The target was an Fe/B12 periplasmic-binding domain-containing protein from Peptoniphilus, possibly a single domain of it. Its binding site centred on a β-strand flanked by helices and loops.

Target sequence: MKKKYLIILLTLPLIFSGCKKTNSEAANSSQEAPKNSIQSEKVEAEDTSAKENQDKQIEEKYNIVALTRNISLILKEIGYENVGGTVEEAKDLYPEAKIIGNEKNPDPDLVFDVYPDLILTDSSNHSDFLSKMHDYNFKKQCRSMTYPLSSAPSLEEYIYVFCKDIDYPKYSEENPIPEDLLNKIEKELNQ

The starting design, a 63-residue minibinder: NPFSGYGRFYVLDRVERYETMVRVTLQAVRRDGEPLDPWHRKLFANEAEAEAFLEQFRKEMAQ

Modelled complex:
């Protein structure tokens, strides 16, 4: 029973009205699809394309560099594919991604060459590395996030905030992650 | 200063409380206050850790 209150205390004014997430939700009024049931007769062509249409409802806007295996593993398990770079420890999870070093020593020049929109880590040990990337962030206008996983009180809430912050609203309090998937992720992270 | 350079700064955008965590968002702005695309977000296990980070951020920006 995981009904959690999201309490936003410090953003009381109508500042940040430029939050784009609300617009995406309003624009997702795909109520039209259910009423046109005639299309359900085209069974043969739908087996493959119907799957792809549903997957395409969740746009992957950011090319991500993941600086740890844990971040790469969460991305993989939630189905995020737009990962341009990862570390040696996670090359099995994203074999098409550029290897930008290892968790202990990510290489700023290799990360720069990926041209990422977003750089993610769960390790406080990457603070100095992210400071080195600050010039890149200002010139490329790249974003970065540090998501300390090992001290997170709730993996479920961690994943919901994670999905929200990468603009990949597959899982949330309103669309909960299946318990078996959550348990799988937790088991894999503890390995 | 990891929060400034090239006529640009990070400023505190918001602090958001979740059931078990606190998120701090820093927003990149130009010298005249116009917002830019970059932001930096940190997720903390509790308010005390978030406040310690914010105190350090304020000290860095005060020089």
């Amino acid at each position: 029973m995981k009904k959690k209150y999201l309490i936003i205390l410090l953003t009381l004014p109508l500042i940040f009205s430029g939050c784009k997430k609300t617009n995406s939700e309003a624009a997702n009024s795909s109520q039209e699809a259910p009423k046109n049931s005639i299309q359900s007769e085209k069974v043969e062509a739908e087996d493959t394309s119907a799957k792809e249409n549903q997957d395409k409802q969740i746009e992957e806007k950011y090319n991500i560099v993941a600086l740890t295996r844990n971040i790469s593993l969460i991305l993989k398990e939630i189905g995020y594919e737009n990962v341009g770079g990862t570390v040696e420890e996670a090359k099995d999870l994203y074999p098409e991604a550029k290897i930008i070093g290892n968790e202990k020593n990510p290489d700023p020049d290799l990360v720069f060459d990926v041209y990422p929109d977003l750089i993610l880590t769960d390790s406080s040990n990457h603070s100095d590395f992210l400071s080195k990337m600050h010039d890149y962030n200002f010139k490329k206008q790249c974003r970065s996030m540090t998501y300390p996983l090992s001290s997170a009180p709730s993996l479920e809430e961690y994943i919901y905030v994670f999905c929200k912050d990468i603009d990949y609203p597959k899982y949330s309090e309103e669309n909960p992650i299946p318990e078996d998937l959550l348990n799988k992720i937790e088991k894999e992270l503890n390995q | 200063n990891p929060f400034s350079g090239y006529g640009r700064f990070y400023v505190l955008d918001r602090v958001e409380r979740y059931e078990t965590m606190v998120r701090v968002t820093l927003q990149a702005v130009r010298r005249d206050g116009e917002p830019l695309d970059p932001w930096h977000r940190k997720l903390f296990a509790n308010e005390a850790e978030a406040e310690a980070f914010l105190e350090q951020f304020r000290k860095e920006m005060a020089q």

At the start, the binder's third strand paired with the target's backbone at S144 and T146. To one side lay the target's H134 to K139 stretch, and to the other a helix bearing E157, V161 and D165. All structures and binding outcomes here were computed rather than measured. Each step applied one or more swaps to the incumbent, the best binder design up to that point.

Step 1 tried M21Y in the second strand, which gave a poorer predicted binder. The methionine had rested against the target's P153, E157 and Y158, whereas the tyrosine variant could not be placed with confidence. A rigid ring may have been too bulky for a space that suited a flexible chain.

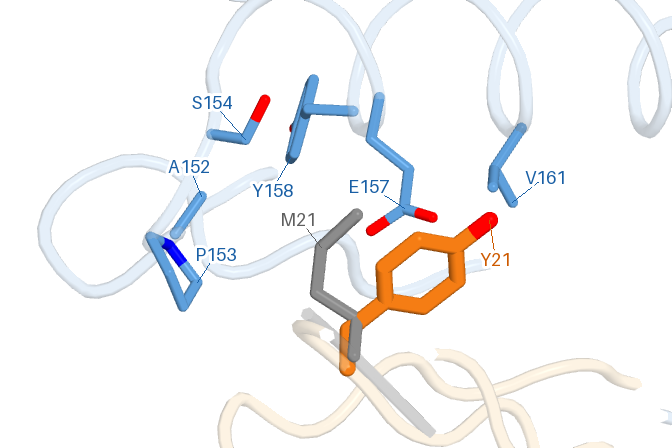
M21Y near target P153, E157 and Y158, with the old side chain in gray, the new one in orange and target residues in blue. Only one of the repeated predictions is pictured each time, with dashes for its possible hydrogen bonds; the text follows the consensus of the predictions, so the two can differ.

P2A+R23D+D37E, in step 2, came out behind in the prediction and yielded no reliable complex. Second-strand R23 had formed a salt bridge with target D165. In the binder's loops, D37 had made a backbone hydrogen bond to target R143, and P2 had only grazed the target. Placing an aspartate opposite D165 plausibly turned attraction into repulsion, although the swaps were not tested separately.

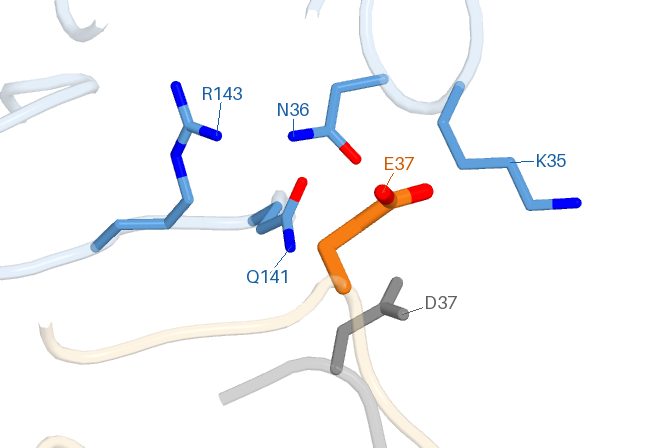
D37E with target K35, N36, Q141 and R143.

In step 3, the third-strand swap R41Q was predicted to impair binding. The arginine had paired through its backbone with target S144 and T146, lain against M145 and formed a salt bridge with D165. No convincing pose emerged for the variant. Glutamine can make the same backbone bonds, so the loss of charge or reach seemed the likelier cause.

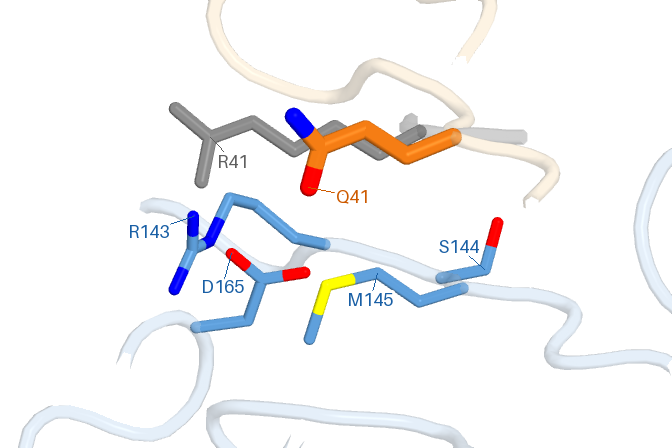
R41Q beside target S144, M145 and D165.

Step 4, W39F on the same strand, left predicted binding about unchanged and was not kept. Phenylalanine preserved the backbone bond to target S144 and the packing against R143 and M145, but no longer reached L118. In the shifted pose, binder Y10 met target H134. A smaller aromatic ring appeared sufficient here.

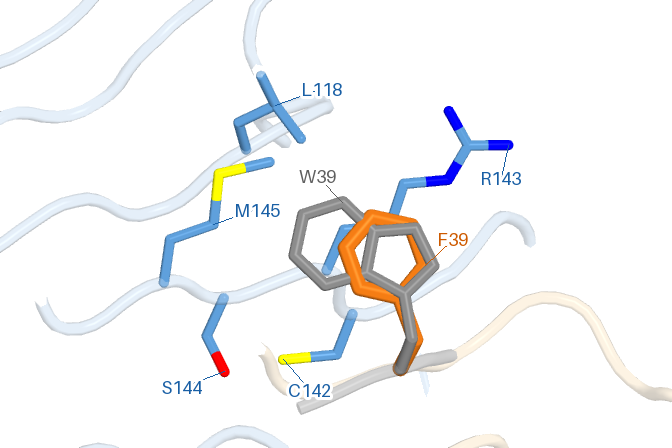
W39F among target L118, R143, S144 and M145.

The loop swap T20K in step 5 was predicted to diminish binding. Threonine had sat against target P153 and S154 and hydrogen-bonded to E157 through both backbone and side chain. Although lysine could in principle pair with that glutamate, the variant had no dependable pose, suggesting that a short polar side chain fitted better than a long charged one.

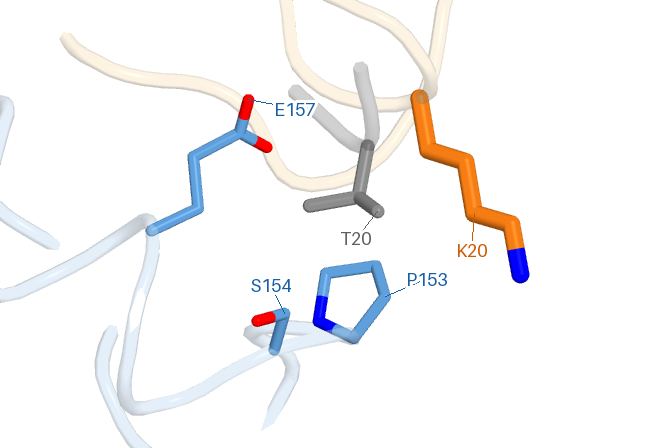
T20K next to target P153, S154 and E157.

With Y6E, in the N-terminal loop, step 6 came out about level in the prediction, and the incumbent stayed. Tyrosine had hydrogen-bonded to target D135 and leaned on D135 and K139, while glutamate made no lasting contact. Either those interactions mattered little, or a shift that brought binder Y10 against target H134 made up for them.

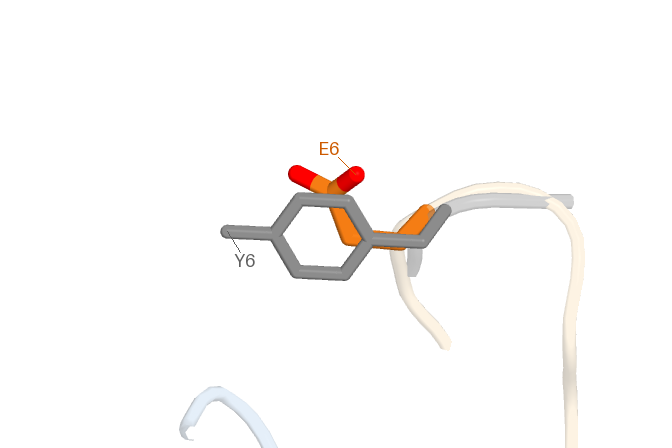
Y6E, with no target residue close enough to be drawn.

Step 7 put H40T into the third strand, made little difference to predicted binding and was not carried forward. Threonine hydrogen-bonded to target S144 as histidine had, which probably explained the tolerance. The pose shifted, and binder Y10 again touched target H134.

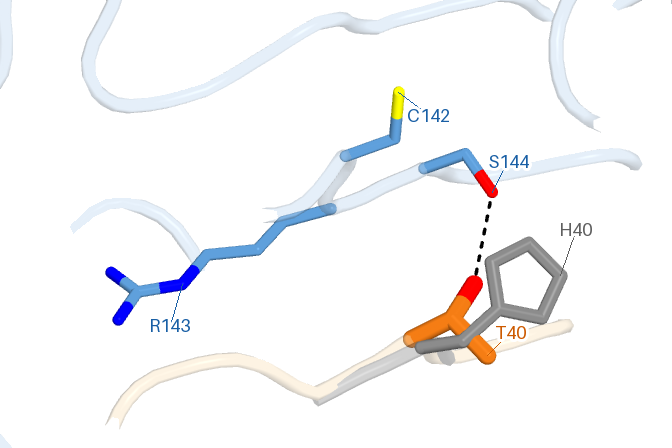
H40T alongside target C142, R143 and S144.

In step 8, P38N at the start of the third strand gave a better predicted binder, which became the incumbent. Proline had contacted target N137 and Q141, whereas asparagine lay against C142. As the pose adjusted, binder W39 gained a backbone-to-backbone hydrogen bond with target C142, and binder H40 and Y10 met target M145 and H134, respectively. Proline restricts the backbone, so replacing it may have let the strands pair further.

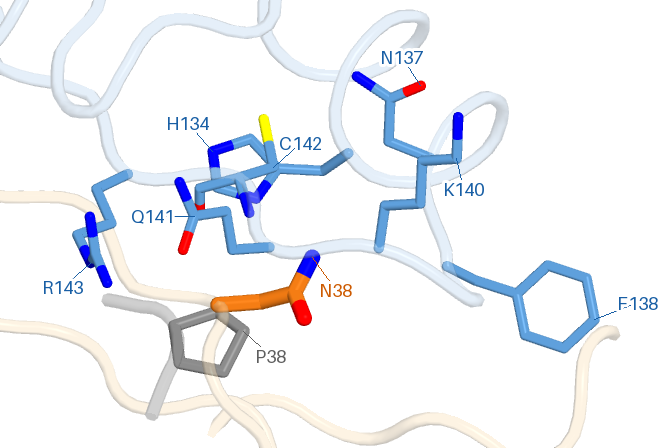
P38N with target N137, Q141 and C142.

R8K+N38P+E55A was predicted to impair binding in step 9. Restored proline touched target Q141 instead of C142, and binder W39 lost its backbone bond to C142. First-strand K8 engaged target F138, where R8 by then had no stable contact, and binder P2 met target S131. Position 55, in the binder's helix, had no steady contact either way. The result fitted the idea that proline curtailed strand pairing, without isolating it.

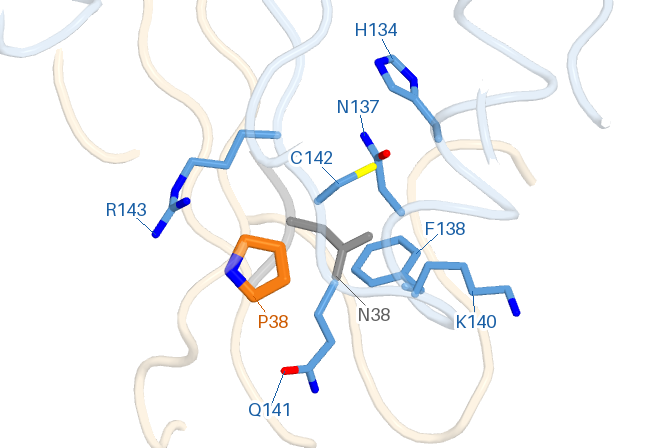
N38P near target F138, Q141 and C142.

Step 10 combined P2A+Q27E+N38P and came out far behind in the prediction, with no trustworthy pose. Second-strand Q27 had rested on target Y5 and binder N38 on target C142, while P2 had no regular partner. The proline was again a suspect, but the new charge at 27 or the altered N-terminus could have contributed.

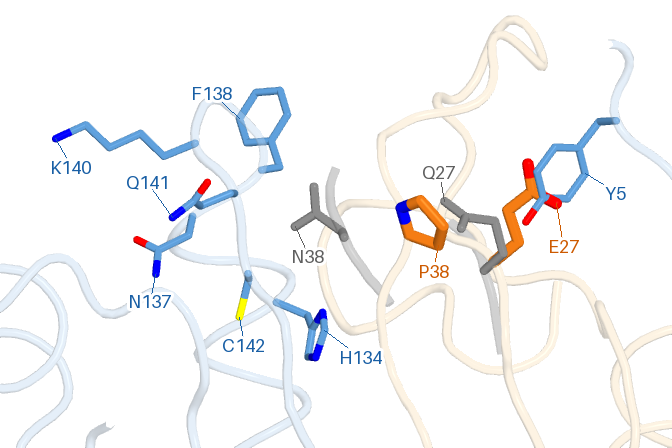
N38P and Q27E with target Y5, Q141 and C142.

E16D, a first-strand swap, was predicted to improve binding in step 11 and was kept. It shortened the side chain while preserving its charge, and the pose shifted. Neither residue touched the target consistently, so the contacts did not explain the gain.

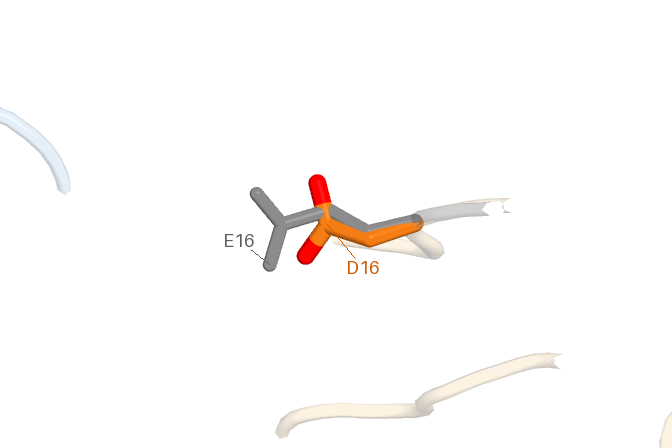
E16D, with no target residue within drawing range.

Step 12 introduced H40V and produced a far poorer predicted binder. In this incumbent, histidine hydrogen-bonded to target S144 and T146 and nestled against both and M145. Valine held none of these contacts, and binder D37 lost a backbone bond to target C142 as the pose moved. Valine resembles the tolerated threonine in shape but lacks its hydroxyl, which pointed to a need for side-chain hydrogen bonding, although the two were tried on different incumbents.

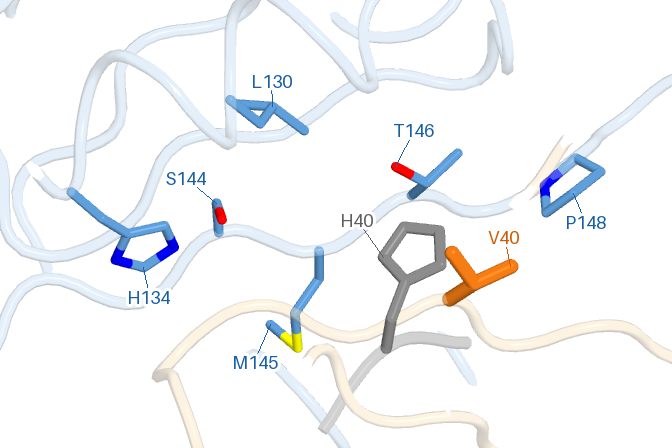
H40V beside target H134, S144, M145 and T146.

In step 13, R23Y was predicted to diminish binding sharply. The salt bridge to target D165 disappeared, tyrosine settled against target V161, and the binder adopted a different pose. This single swap suggested that aromatic packing could not replace the charge pair in positioning the second strand against the target's helix.

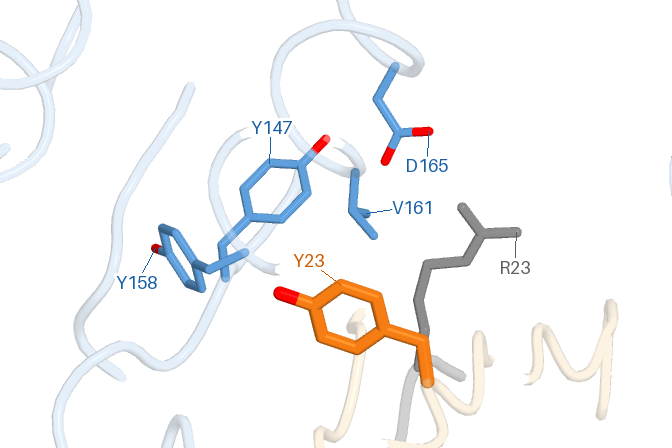
R23Y with target Y147, Y158, V161 and D165.

L12I+R23I+R41Y, in step 14, fell far behind in the prediction and gave no credible complex. First-strand L12 had lacked a steady target contact, but both arginines had formed salt bridges with target D165. Removing both of that aspartate's partners was a likely cause, in keeping with the single swaps at 23 and 41, though each swap's share was unknown.

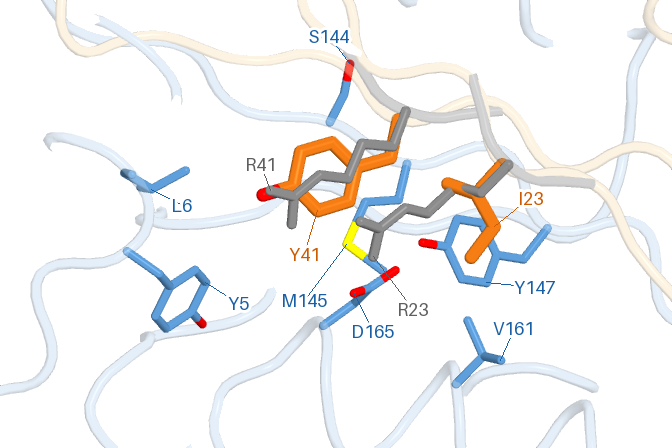
R41Y and R23I near target M145, Y147, V161 and D165.

Step 15 tested L12A, which was predicted to boost binding and entered the incumbent. Neither side chain made a persistent target contact, so the effect was presumably indirect. In the shifted pose, binder N1 and S4 hydrogen-bonded to target S127 and S131, respectively, and binder P2 rested on target L130. Meanwhile binder Y10 left target H134, and binder M21 left target P153.

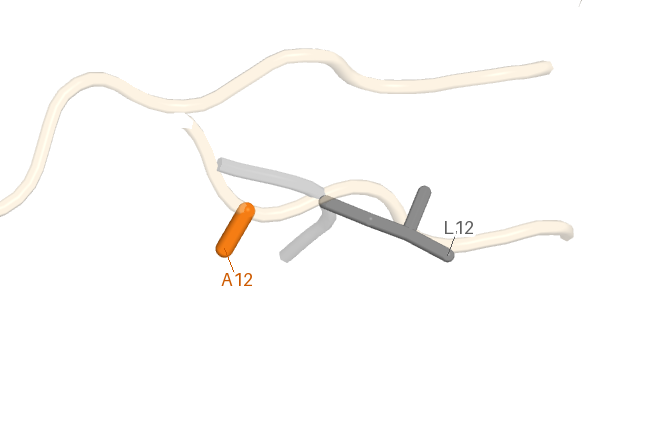
L12A, with no target residue near enough to appear.

A12L+Y18H+K42Y came out ahead in the prediction at step 16 and became the incumbent, undoing the previous swap. First-strand H18 lay against target V161 and third-strand Y42 against target T146, just as their predecessors had. The N-terminal contacts from step 15 vanished, binder Y10 regained its packing and hydrogen bond with target H134, and binder R8 bonded to that histidine's backbone. Tyrosine suits β-strands and offers a broad packing face, but no single swap could be credited.

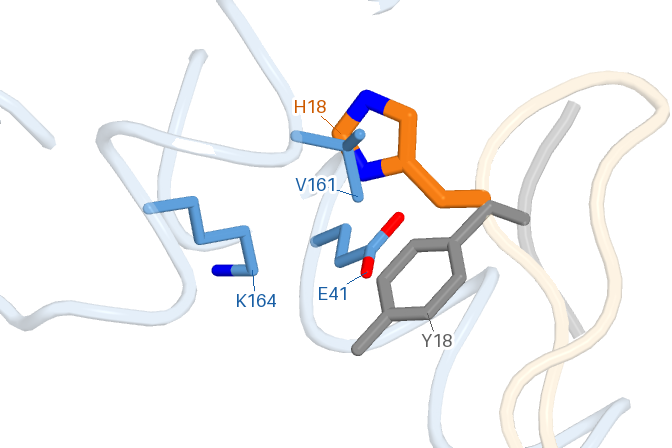
Y18H with target E41, V161 and K164.

Step 17, V29A+R31A+F44L, yielded a poorer predicted binder. Second-strand V29 had packed against target Y5, whereas alanine only brushed L6. Loop residue 31 lost a faint contact with target I7, and third-strand residue 44 still just skimmed target S151. The shifted binder gained contacts with target S131, H134 and Q141, but its Y10 parted from H134 and its V11 from Y5. Reduced packing around target Y5 may have contributed to the setback.

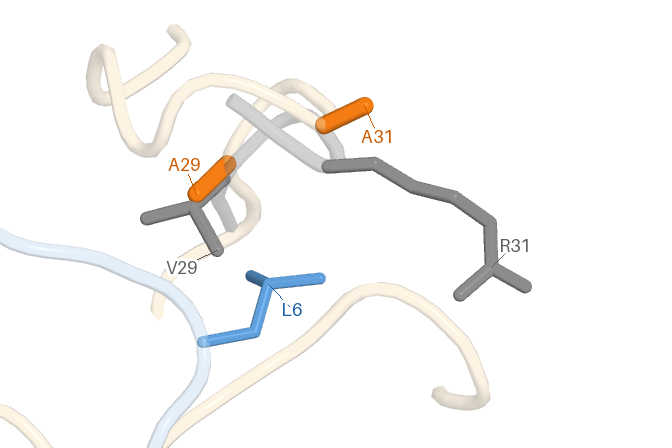
V29A and R31A near target L6.

The best design overall came from step 16. It carried E16D+Y18H+P38N+K42Y, had a confidently modelled interface and was a far better predicted binder than the start.

Its sequence: NPFSGYGRFYVLDRVDRHETMVRVTLQAVRRDGEPLDNWHRYLFANEAEAEAFLEQFRKEMAQ

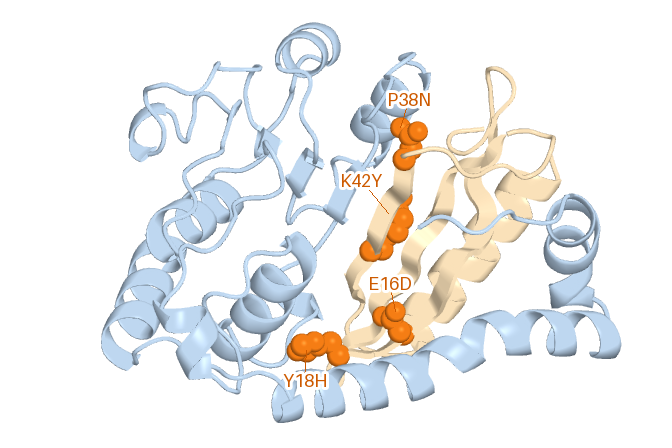
The whole final complex, with the target in pale blue, the binder in pale orange and side chains that differ from the start as orange spheres.

The predictions favored a binder whose third strand paired with target S144 and T146 through the backbones of W39, R41 and L43. Along that strand they preferred asparagine to proline at 38, accepted either tryptophan or phenylalanine at 39, and favored a hydrogen-bonding side chain at 40. Facing the target's helix, they favored flexible methionine at 21, threonine over lysine at 20, and arginine at 23 opposite target D165. Arginine was also preferred at 41, although its own salt bridge was absent from the final model. At the edges, the best design set Y10 against target H134 and V11, Q27 and V29 against target Y5, though none of these binder positions was tested alone. The changes to avoid, on these predictions, were proline at the start of the pairing strand, valine at 40, a bulky ring at 21, a long charged chain at 20, and loss of either arginine near target D165.